# Minibinder variants against a Kitasatospora Uma2 family endonuclease

The target is a Uma2 family endonuclease from Kitasatospora.

Target sequence: MTDDSPALRAIADLVPAVPDVRAPEIADGMVHLALAPGPQHDATVELIRRQLAARIESPERVYSDPLLEAPLLGLLRRPDLAVLPAPAARPLLVVEVVSPHSPETDYHAKVRDYAAMGIPLYPLVDPRLGTGIVHSEPDYAGRRNFAFGDVITVGPWTLDTGVLRTYSDEPRTA

Starting binder sequence: GVRPIEIEAITLDTGRRRIVPPPNVVLVERPDGDVIRYADSDDDDEDADRAAAAELASFLIRLLRRHRVRLRIRLLR

A model of the two together, with the target as the first chain:
Amino acid sequence: MTDDSPALRAIADLVPAVPDVRAPEIADGMVHLALAPGPQHDATVELIRRQLAARIESPERVYSDPLLEAPLLGLLRRPDLAVLPAPAARPLLVVEVVSPHSPETDYHAKVRDYAAMGIPLYPLVDPRLGTGIVHSEPDYAGRRNFAFGDVITVGPWTLDTGVLRTYSDEPRTA
Amino acid sequence: GVRPIEIEAITLDTGRRRIVPPPNVVLVERPDGDVIRYADSDDDDEDADRAAAAELASFLIRLLRRHRVRLRIRLLR
Repeated sequence: MTDDSPALRAIADLVPAVPDVRAPEIADGMVHLALAPGPQHDATVELIRRQLAARIESPERVYSDPLLEAPLLGLLRRPDLAVLPAPAARPLLVVEVVSPHSPETDYHAKVRDYAAMGIPLYPLVDPRLGTGIVHSEPDYAGRRNFAFGDVITVGPWTLDTGVLRTYSDEPRTA
Repeated sequence: GVRPIEIEAITLDTGRRRIVPPPNVVLVERPDGDVIRYADSDDDDEDADRAAAAELASFLIRLLRRHRVRLRIRLLR
């Protein structure tokens, strides 16, 4: 098998950093490009970030939009949030908030990829539907559905999803 | 060698469409790394290589903005 990783990374590096375009991702032997998801998505991410941050202690940190590299797996991923137990360590947790325009198939690939990276906890939050799934345990054998309004447990964290809004609520100015 | 790319645009409702890059843009892998360049003459012009990369980048950005789609880009075998 030819290793396409350097060529794919070169394509990803062509994309300039502009505010309305997300940084590229690499998965499935492809570069993935998308527009930035917008202020309702970003507001949901921030509401989750605050709850995660309220419970962490040094050297743990919550990173927004971190770059996660797994070159041996051919992966370059950029989840909305990650909690790392120390700098440059494997994340304990990644969060994805579904953007208004993502197709369902994106979430299947990310479940596979984050599990392959050995990330033990992965809440997937979907403001389109007002629902989500907490993925846990090796290979994400643990799956717990929730609806906005629930108070959920994600490892040592308790997240109040009652503060979250769906995209169908009236938009607020960012 | 020169390996062509395939660009696939994906809409919210699972629609898929193949998009051909601009005709004078080809992804080229050099022995010392990777470079995007035109395959128009094989003249090894560095200014042409930078222009090809800029054209591809601009094309990708325009596609994203005009159609509000997601793009997947792969190398063809």

Every structure described here, and every rise, fall or tie in rank, is a computed estimate rather than a measurement.

## 1. L12->Q

Swapping L12->Q in a binder loop ranks far higher than the starting design. The leucine rests against target H101, whereas the glutamine has no consistent partner in this model. Elsewhere, binder L27 and D34 come to lie against target A7, with D34 hydrogen bonding to its backbone, and binder L75 leaves target D4.

A neutral polar side chain may suit this loop better than a greasy one, though the local contacts do not explain so large a gain. This variant becomes the baseline.

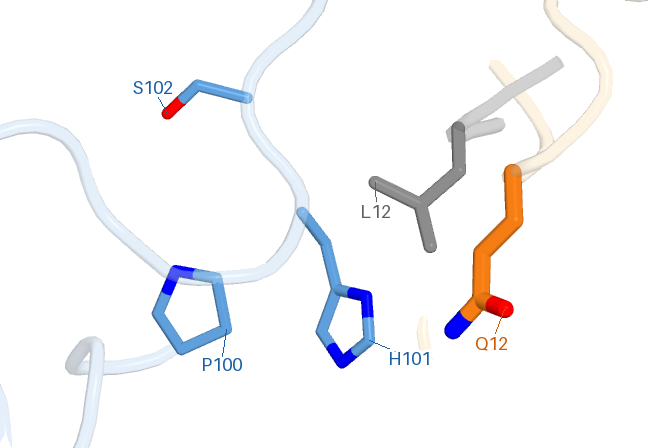
L12->Q near target P100, H101 and S102, with the old side chain in gray, the new one in orange and target residues in blue. The close-ups each come from a single predicted structure, whose polar contacts are dashed; the text counts only contacts that most of the models share.

## 2. R3->Q and L75->F

With R3->Q in binder strand 1 and L75->F in strand 6, the variant ranks far lower than the baseline. Glutamine gives up the salt bridge between R3 and target D4. Phenylalanine keeps the leucine's contacts with A7, L8 and I11 on a target helix and also reaches D4, while binder L27 loses target I11.

The missing charge pair, a ring too bulky for this spot, or both could be responsible. Neither swap is kept.

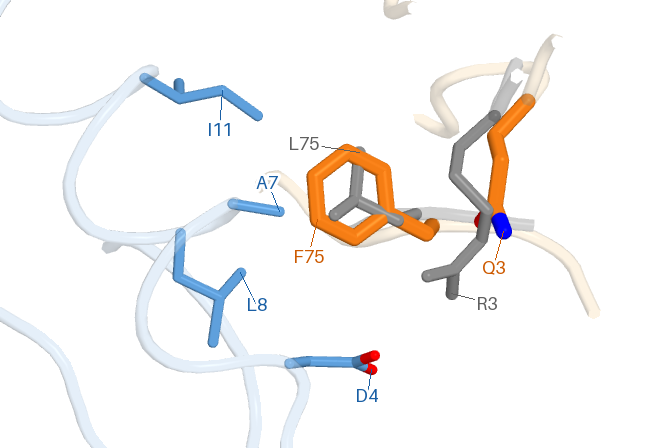
L75->F and R3->Q with target D4, A7, L8 and I11.

## 3. D34->P and D43->S

The pair D34->P, in binder strand 5, and D43->S, in a loop, ranks higher. D34 touches target A7 and hydrogen bonds to its backbone. Proline forfeits that bond but sits against target P6, A7 and A10, a nonpolar patch of helix that plausibly prefers its ring to a carboxylate.

Binder position 43 has no lasting contact before or after, so the proline is the likelier cause, although it is not tested alone. Both swaps join Q12 in the baseline.

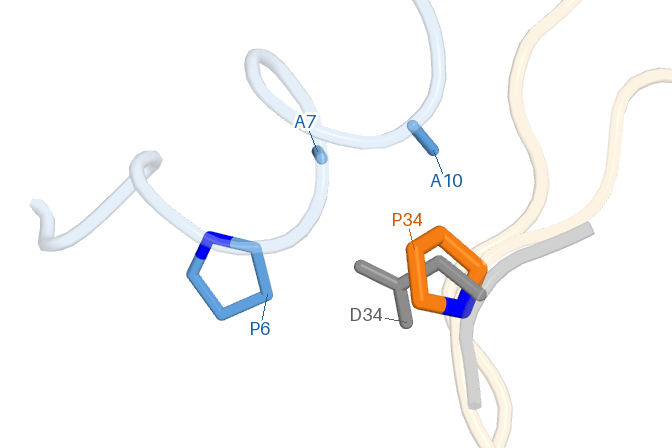
D34->P beside target P6, A7 and A10.

## 4. R17->E and L75->K

Combining R17->E in binder strand 3 with L75->K in strand 6 ranks far lower. Neither residue at position 17 engages the target consistently. L75 lies against target A7 and L8, and lysine holds on to neither; binder I61 also loses target V21.

A charged side chain is probably a poor match for this nonpolar helix face, though an effect of the charge reversal at 17 cannot be excluded. The baseline stands.

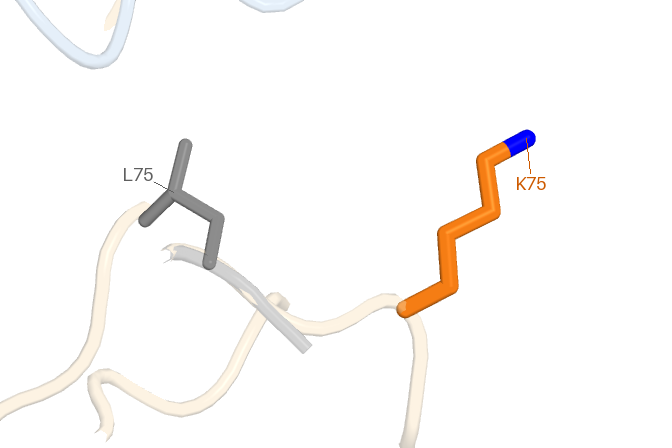
L75->K with the old binder overlaid on the new pose, and no target residue near enough to draw.

## 5. R3->E and R70->I

The variant carrying R3->E in strand 1 and R70->I in strand 6 ranks far lower and is dropped. Glutamate removes the salt bridge to target D4 and shares that residue's negative charge. Binder R70 touches target A34 and P103, hydrogen bonds to the H101 backbone and pairs with D106; isoleucine only leans on S102 and P103. Binder L75 also loses target A7.

Both variants that replace R3 fall steeply, which suggests its salt bridge matters, but each includes a second swap.

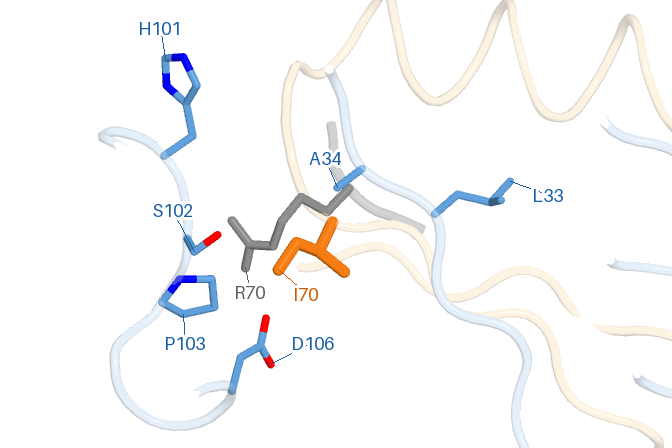
R70->I among target A34, H101, S102, P103 and D106.

## 6. I36->L

I36->L, in binder strand 5, leaves the rank about the same. Isoleucine only grazes target I11 and L14, while leucine settles more fully against L14. The two side chains match in size and greasiness, so they probably serve this helix about equally well. The baseline keeps I36.

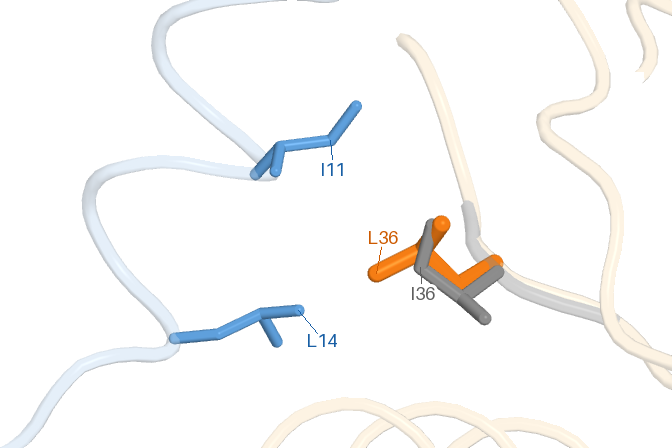
I36->L next to target I11 and L14.

## 7. L56->R and R72->H

Together, L56->R in the binder helix and R72->H in strand 6 rank far lower. Arginine at 56 still touches target L14, but brings a charge to a contact between two leucines. Histidine at 72 stays on target M30 and H32, trading the salt bridge with D106 for a hydrogen bond to H32. Binder L75 loses target A7, and binder E29 is no longer near the like charge of target D4.

Charge beside L14 is a plausible cost, but the two swaps cannot be separated. Both are discarded.

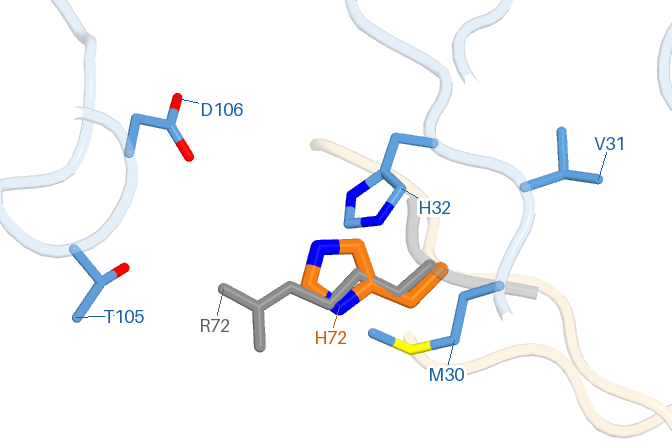
R72->H with target M30, H32 and D106.

## 8. R68->W

On its own, the binder loop swap R68->W ranks lower. Arginine lies against target L35, which the tryptophan hardly reaches. Binder V69 gains a backbone hydrogen bond to L35 and a contact with target H101, and binder R70 presses against target D106, yet these do not compensate. A flexible side chain may follow this surface better than a rigid ring. R68 stays.

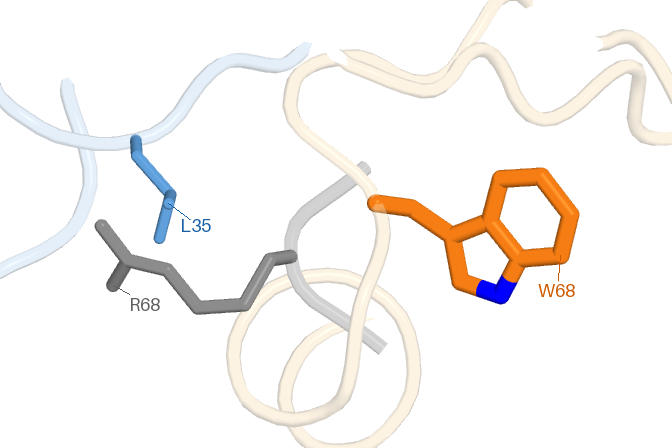
R68->W beside target L35.

## 9. R70->K and L71->V

The neighboring strand 6 swaps R70->K and L71->V rank about level with the baseline. Lysine retains target A34, P103 and the salt bridge to D106, and hydrogen bonds to S102 in place of the H101 backbone. Valine preserves both the backbone hydrogen bond and the packing with target L33. Binder I73 adds packing against target V31, while binder L75 loses target A7.

Both swaps conserve side-chain character, which probably explains the tie. Neither is carried forward.

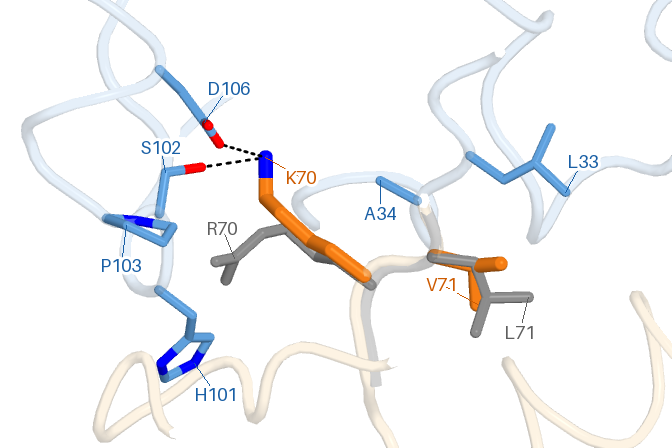
R70->K and L71->V with target L33, A34, S102, P103 and D106.

## 10. D13->S

Rank is essentially unchanged by D13->S in a binder loop. Aspartate just brushes target H101, and serine makes no persistent contact. The position appears to contribute little to the interface, and the baseline retains D13.

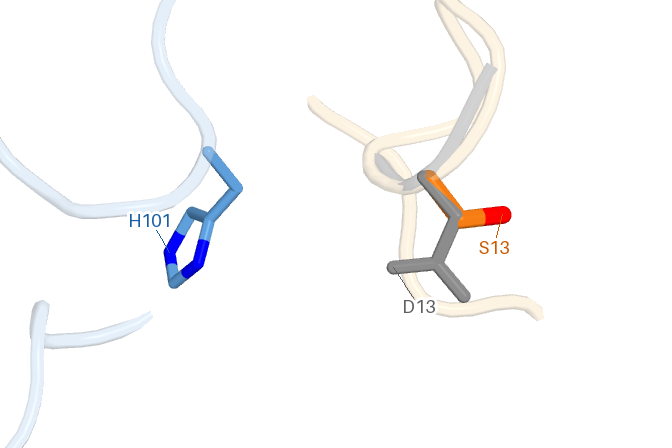
D13->S near target H101.

## 11. Q12->L and L71->W

Q12->L in the loop, paired with L71->W in strand 6, ranks lower. In the current baseline Q12 rests on target H101, which the leucine only skims. Tryptophan maintains the backbone hydrogen bond and packing with target L33.

The first swap undoes variant 1, so the loss of glutamine could account for the drop, though the added bulk at 71 may contribute. The baseline is unchanged.

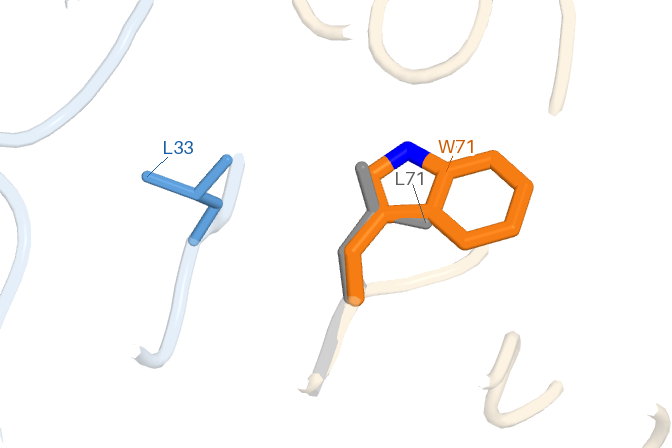
L71->W against target L33.

## 12. I36->F and R72->D

A variant with I36->F in strand 5 and R72->D in strand 6 roughly ties the baseline. Phenylalanine covers target A10, I11 and L14, where isoleucine makes only glancing contact. Aspartate stays on target M30 and hydrogen bonds to H32, but loses the salt bridge to D106. Binder L27 and L75 lose target I11 and L8, respectively.

Better packing at 36 may offset a loss at 72, or both effects may be small. Neither swap is adopted.

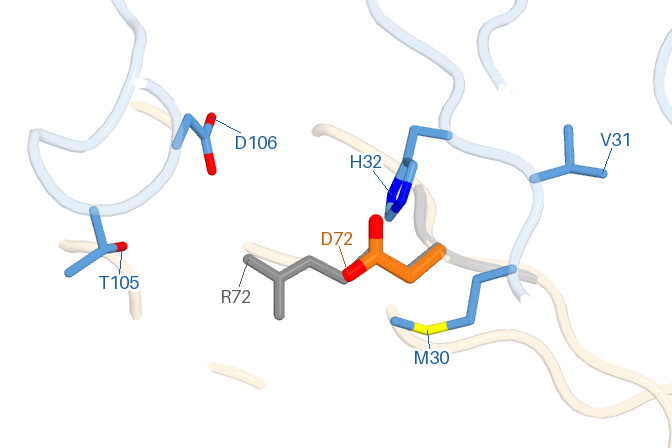
R72->D with target M30, H32 and D106.

## 13. L71->R and R72->Y

Making L71->R and R72->Y together in strand 6 ranks far lower. Arginine retains the backbone hydrogen bond and packing with target L33. Tyrosine remains on target M30 and H32, with a hydrogen bond to D106 replacing the salt bridge.

The contacts change little for so steep a fall. Since variant 12 tolerates losing that salt bridge, a charge against nonpolar L33 is the more likely problem, though it is not isolated. Both swaps are left behind.

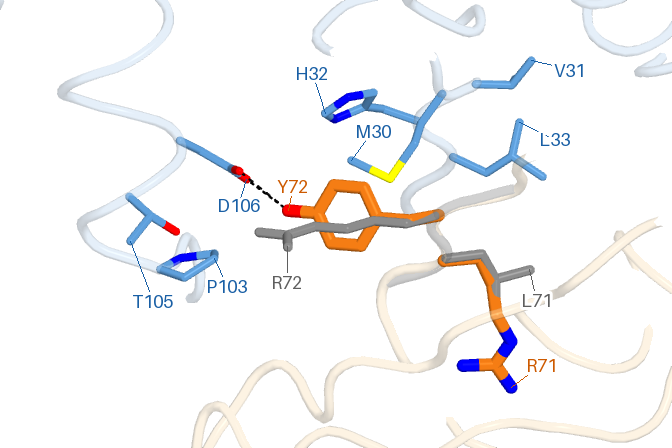
R72->Y and L71->R with target M30, H32, L33 and D106.

## 14. R70->H

The single strand 6 swap R70->H ranks about the same as the baseline. Histidine keeps the contacts with target A34 and P103 and the hydrogen bond to the H101 backbone, but makes no salt bridge with D106. Binder I73 gains packing against target V31. The charge pair from position 70 therefore looks dispensable, at least while binder R72 is there to pair with D106. R70 remains in the baseline.

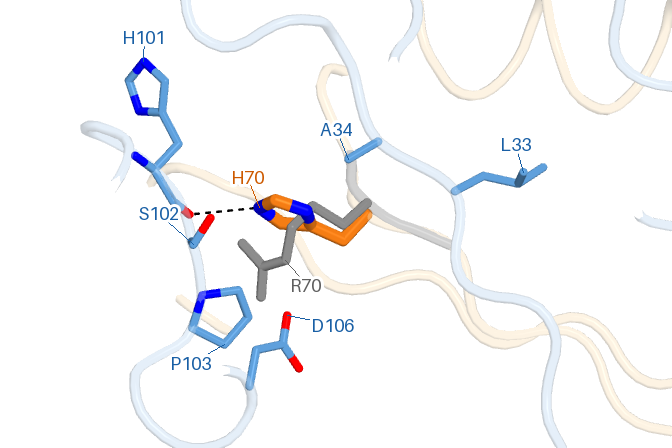
R70->H among target A34, H101, P103 and D106.

## 15. R70->W and R74->M

There is little change in rank with R70->W and R74->M, both in strand 6. Tryptophan loses the arginine's hydrogen bond and salt bridge but spreads over target A34, H101, S102 and P103. Methionine touches target M30 just as R74 does, and binder I73 again adds packing on target V31.

Covering the surface may matter more than charge at these positions. Lysine, histidine and tryptophan at 70 all keep target A34, which the isoleucine of variant 5 does not. The baseline carries on without these swaps.

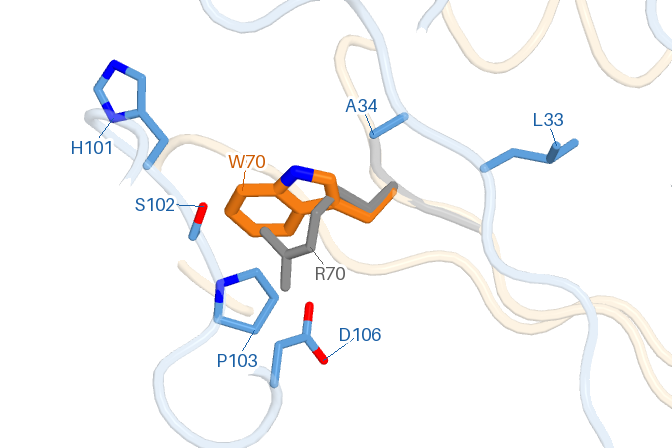
R70->W with target A34, H101, S102, P103 and D106.

## 16. A53->S

A53->S, in the binder helix, ranks on a par with the baseline. Alanine sits against target L14, and serine makes only faint contact. Binder P34 and L75 lose target P6 and A7, respectively, while binder I73 gains packing on target V31. The alanine's contact is probably minor, since binder L56 and A57 also cover L14. A53 is retained.

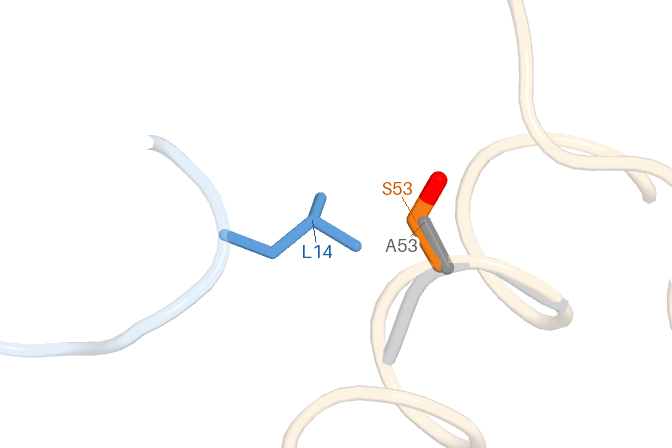
A53->S next to target L14.

## 17. Q12->E and R72->Q

With Q12->E in the loop and R72->Q in strand 6, the design ranks lower. Glutamate leaves target H101 and only brushes P103. Glutamine at 72 keeps target M30 and H32 but loses the salt bridge to D106. Farther away, binder R3 loses its salt bridge to target D4, and binder L75 loses target A7. New packing by binder I7, R70 and I73 on target I11, D106 and V31, respectively, does not make up the difference.

Position 12 may prefer a neutral amide to an acid, but either swap could cause the decline. Neither is kept.

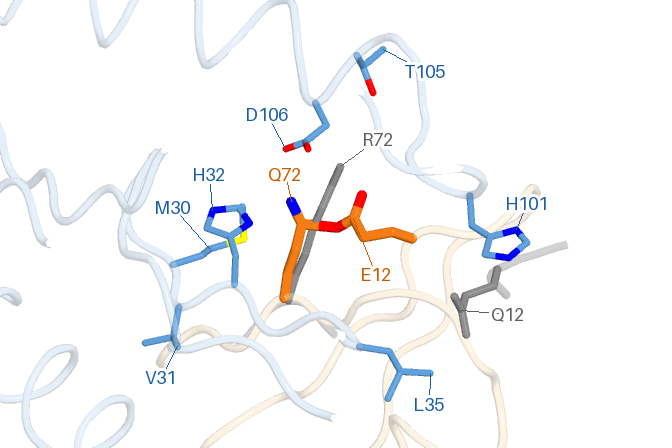
R72->Q and Q12->E with target M30, H32, H101 and D106.

## The highest-ranked design

Variant 3 is the best overall. It carries L12->Q, D34->P and D43->S, ranks far higher than the start, and has a confidently predicted interface.

Final binder sequence: GVRPIEIEAITQDTGRRRIVPPPNVVLVERPDGPVIRYADSDSDDEDADRAAAAELASFLIRLLRRHRVRLRIRLLR

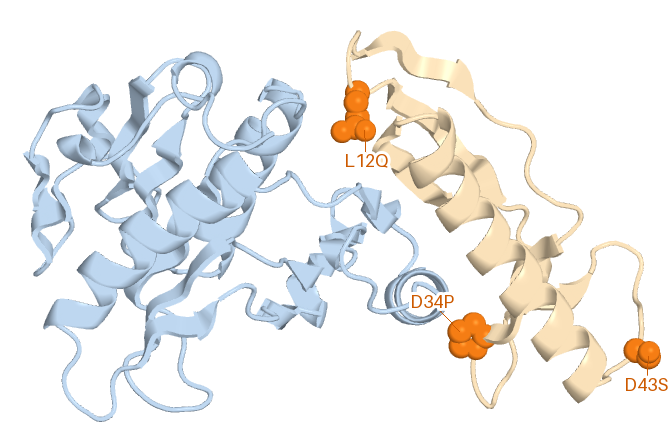
The whole final complex, with the target in pale blue, the binder in pale orange and side chains that differ from the start as orange spheres.

## What this target wants from a binder

The predictions favor a paired strand flanked by nonpolar packing. Binder L71 and I73 form backbone hydrogen bonds with target L33 and V31, while binder L60, I61 and L64 cover target P16, V21 and L33 to L35. Along the target's helical stretch from P6 to L14, the favored binder residues are nonpolar: L27, P34, L56, A57 and L75.

Around this core, the predictions favor glutamine over leucine at binder position 12, the clearest single gain, and arginine over tryptophan at 68. Binder R3 appears worth keeping opposite target D4, although it is only changed alongside other swaps. Binder R65 pairs with target D20 but is untested. Binder positions 13, 36, 53, 70 and 74 have some latitude, and the evidence at 72 is mixed.

The main thing to avoid is charge against the target's nonpolar surfaces: variants with arginine or lysine at binder 56, 71 or 75 all rank far lower. Large aromatic rings at 71 or 75 also appear in lower-ranked variants. Both cautions are inferred from paired swaps, and both point toward aliphatic side chains such as leucine at these positions.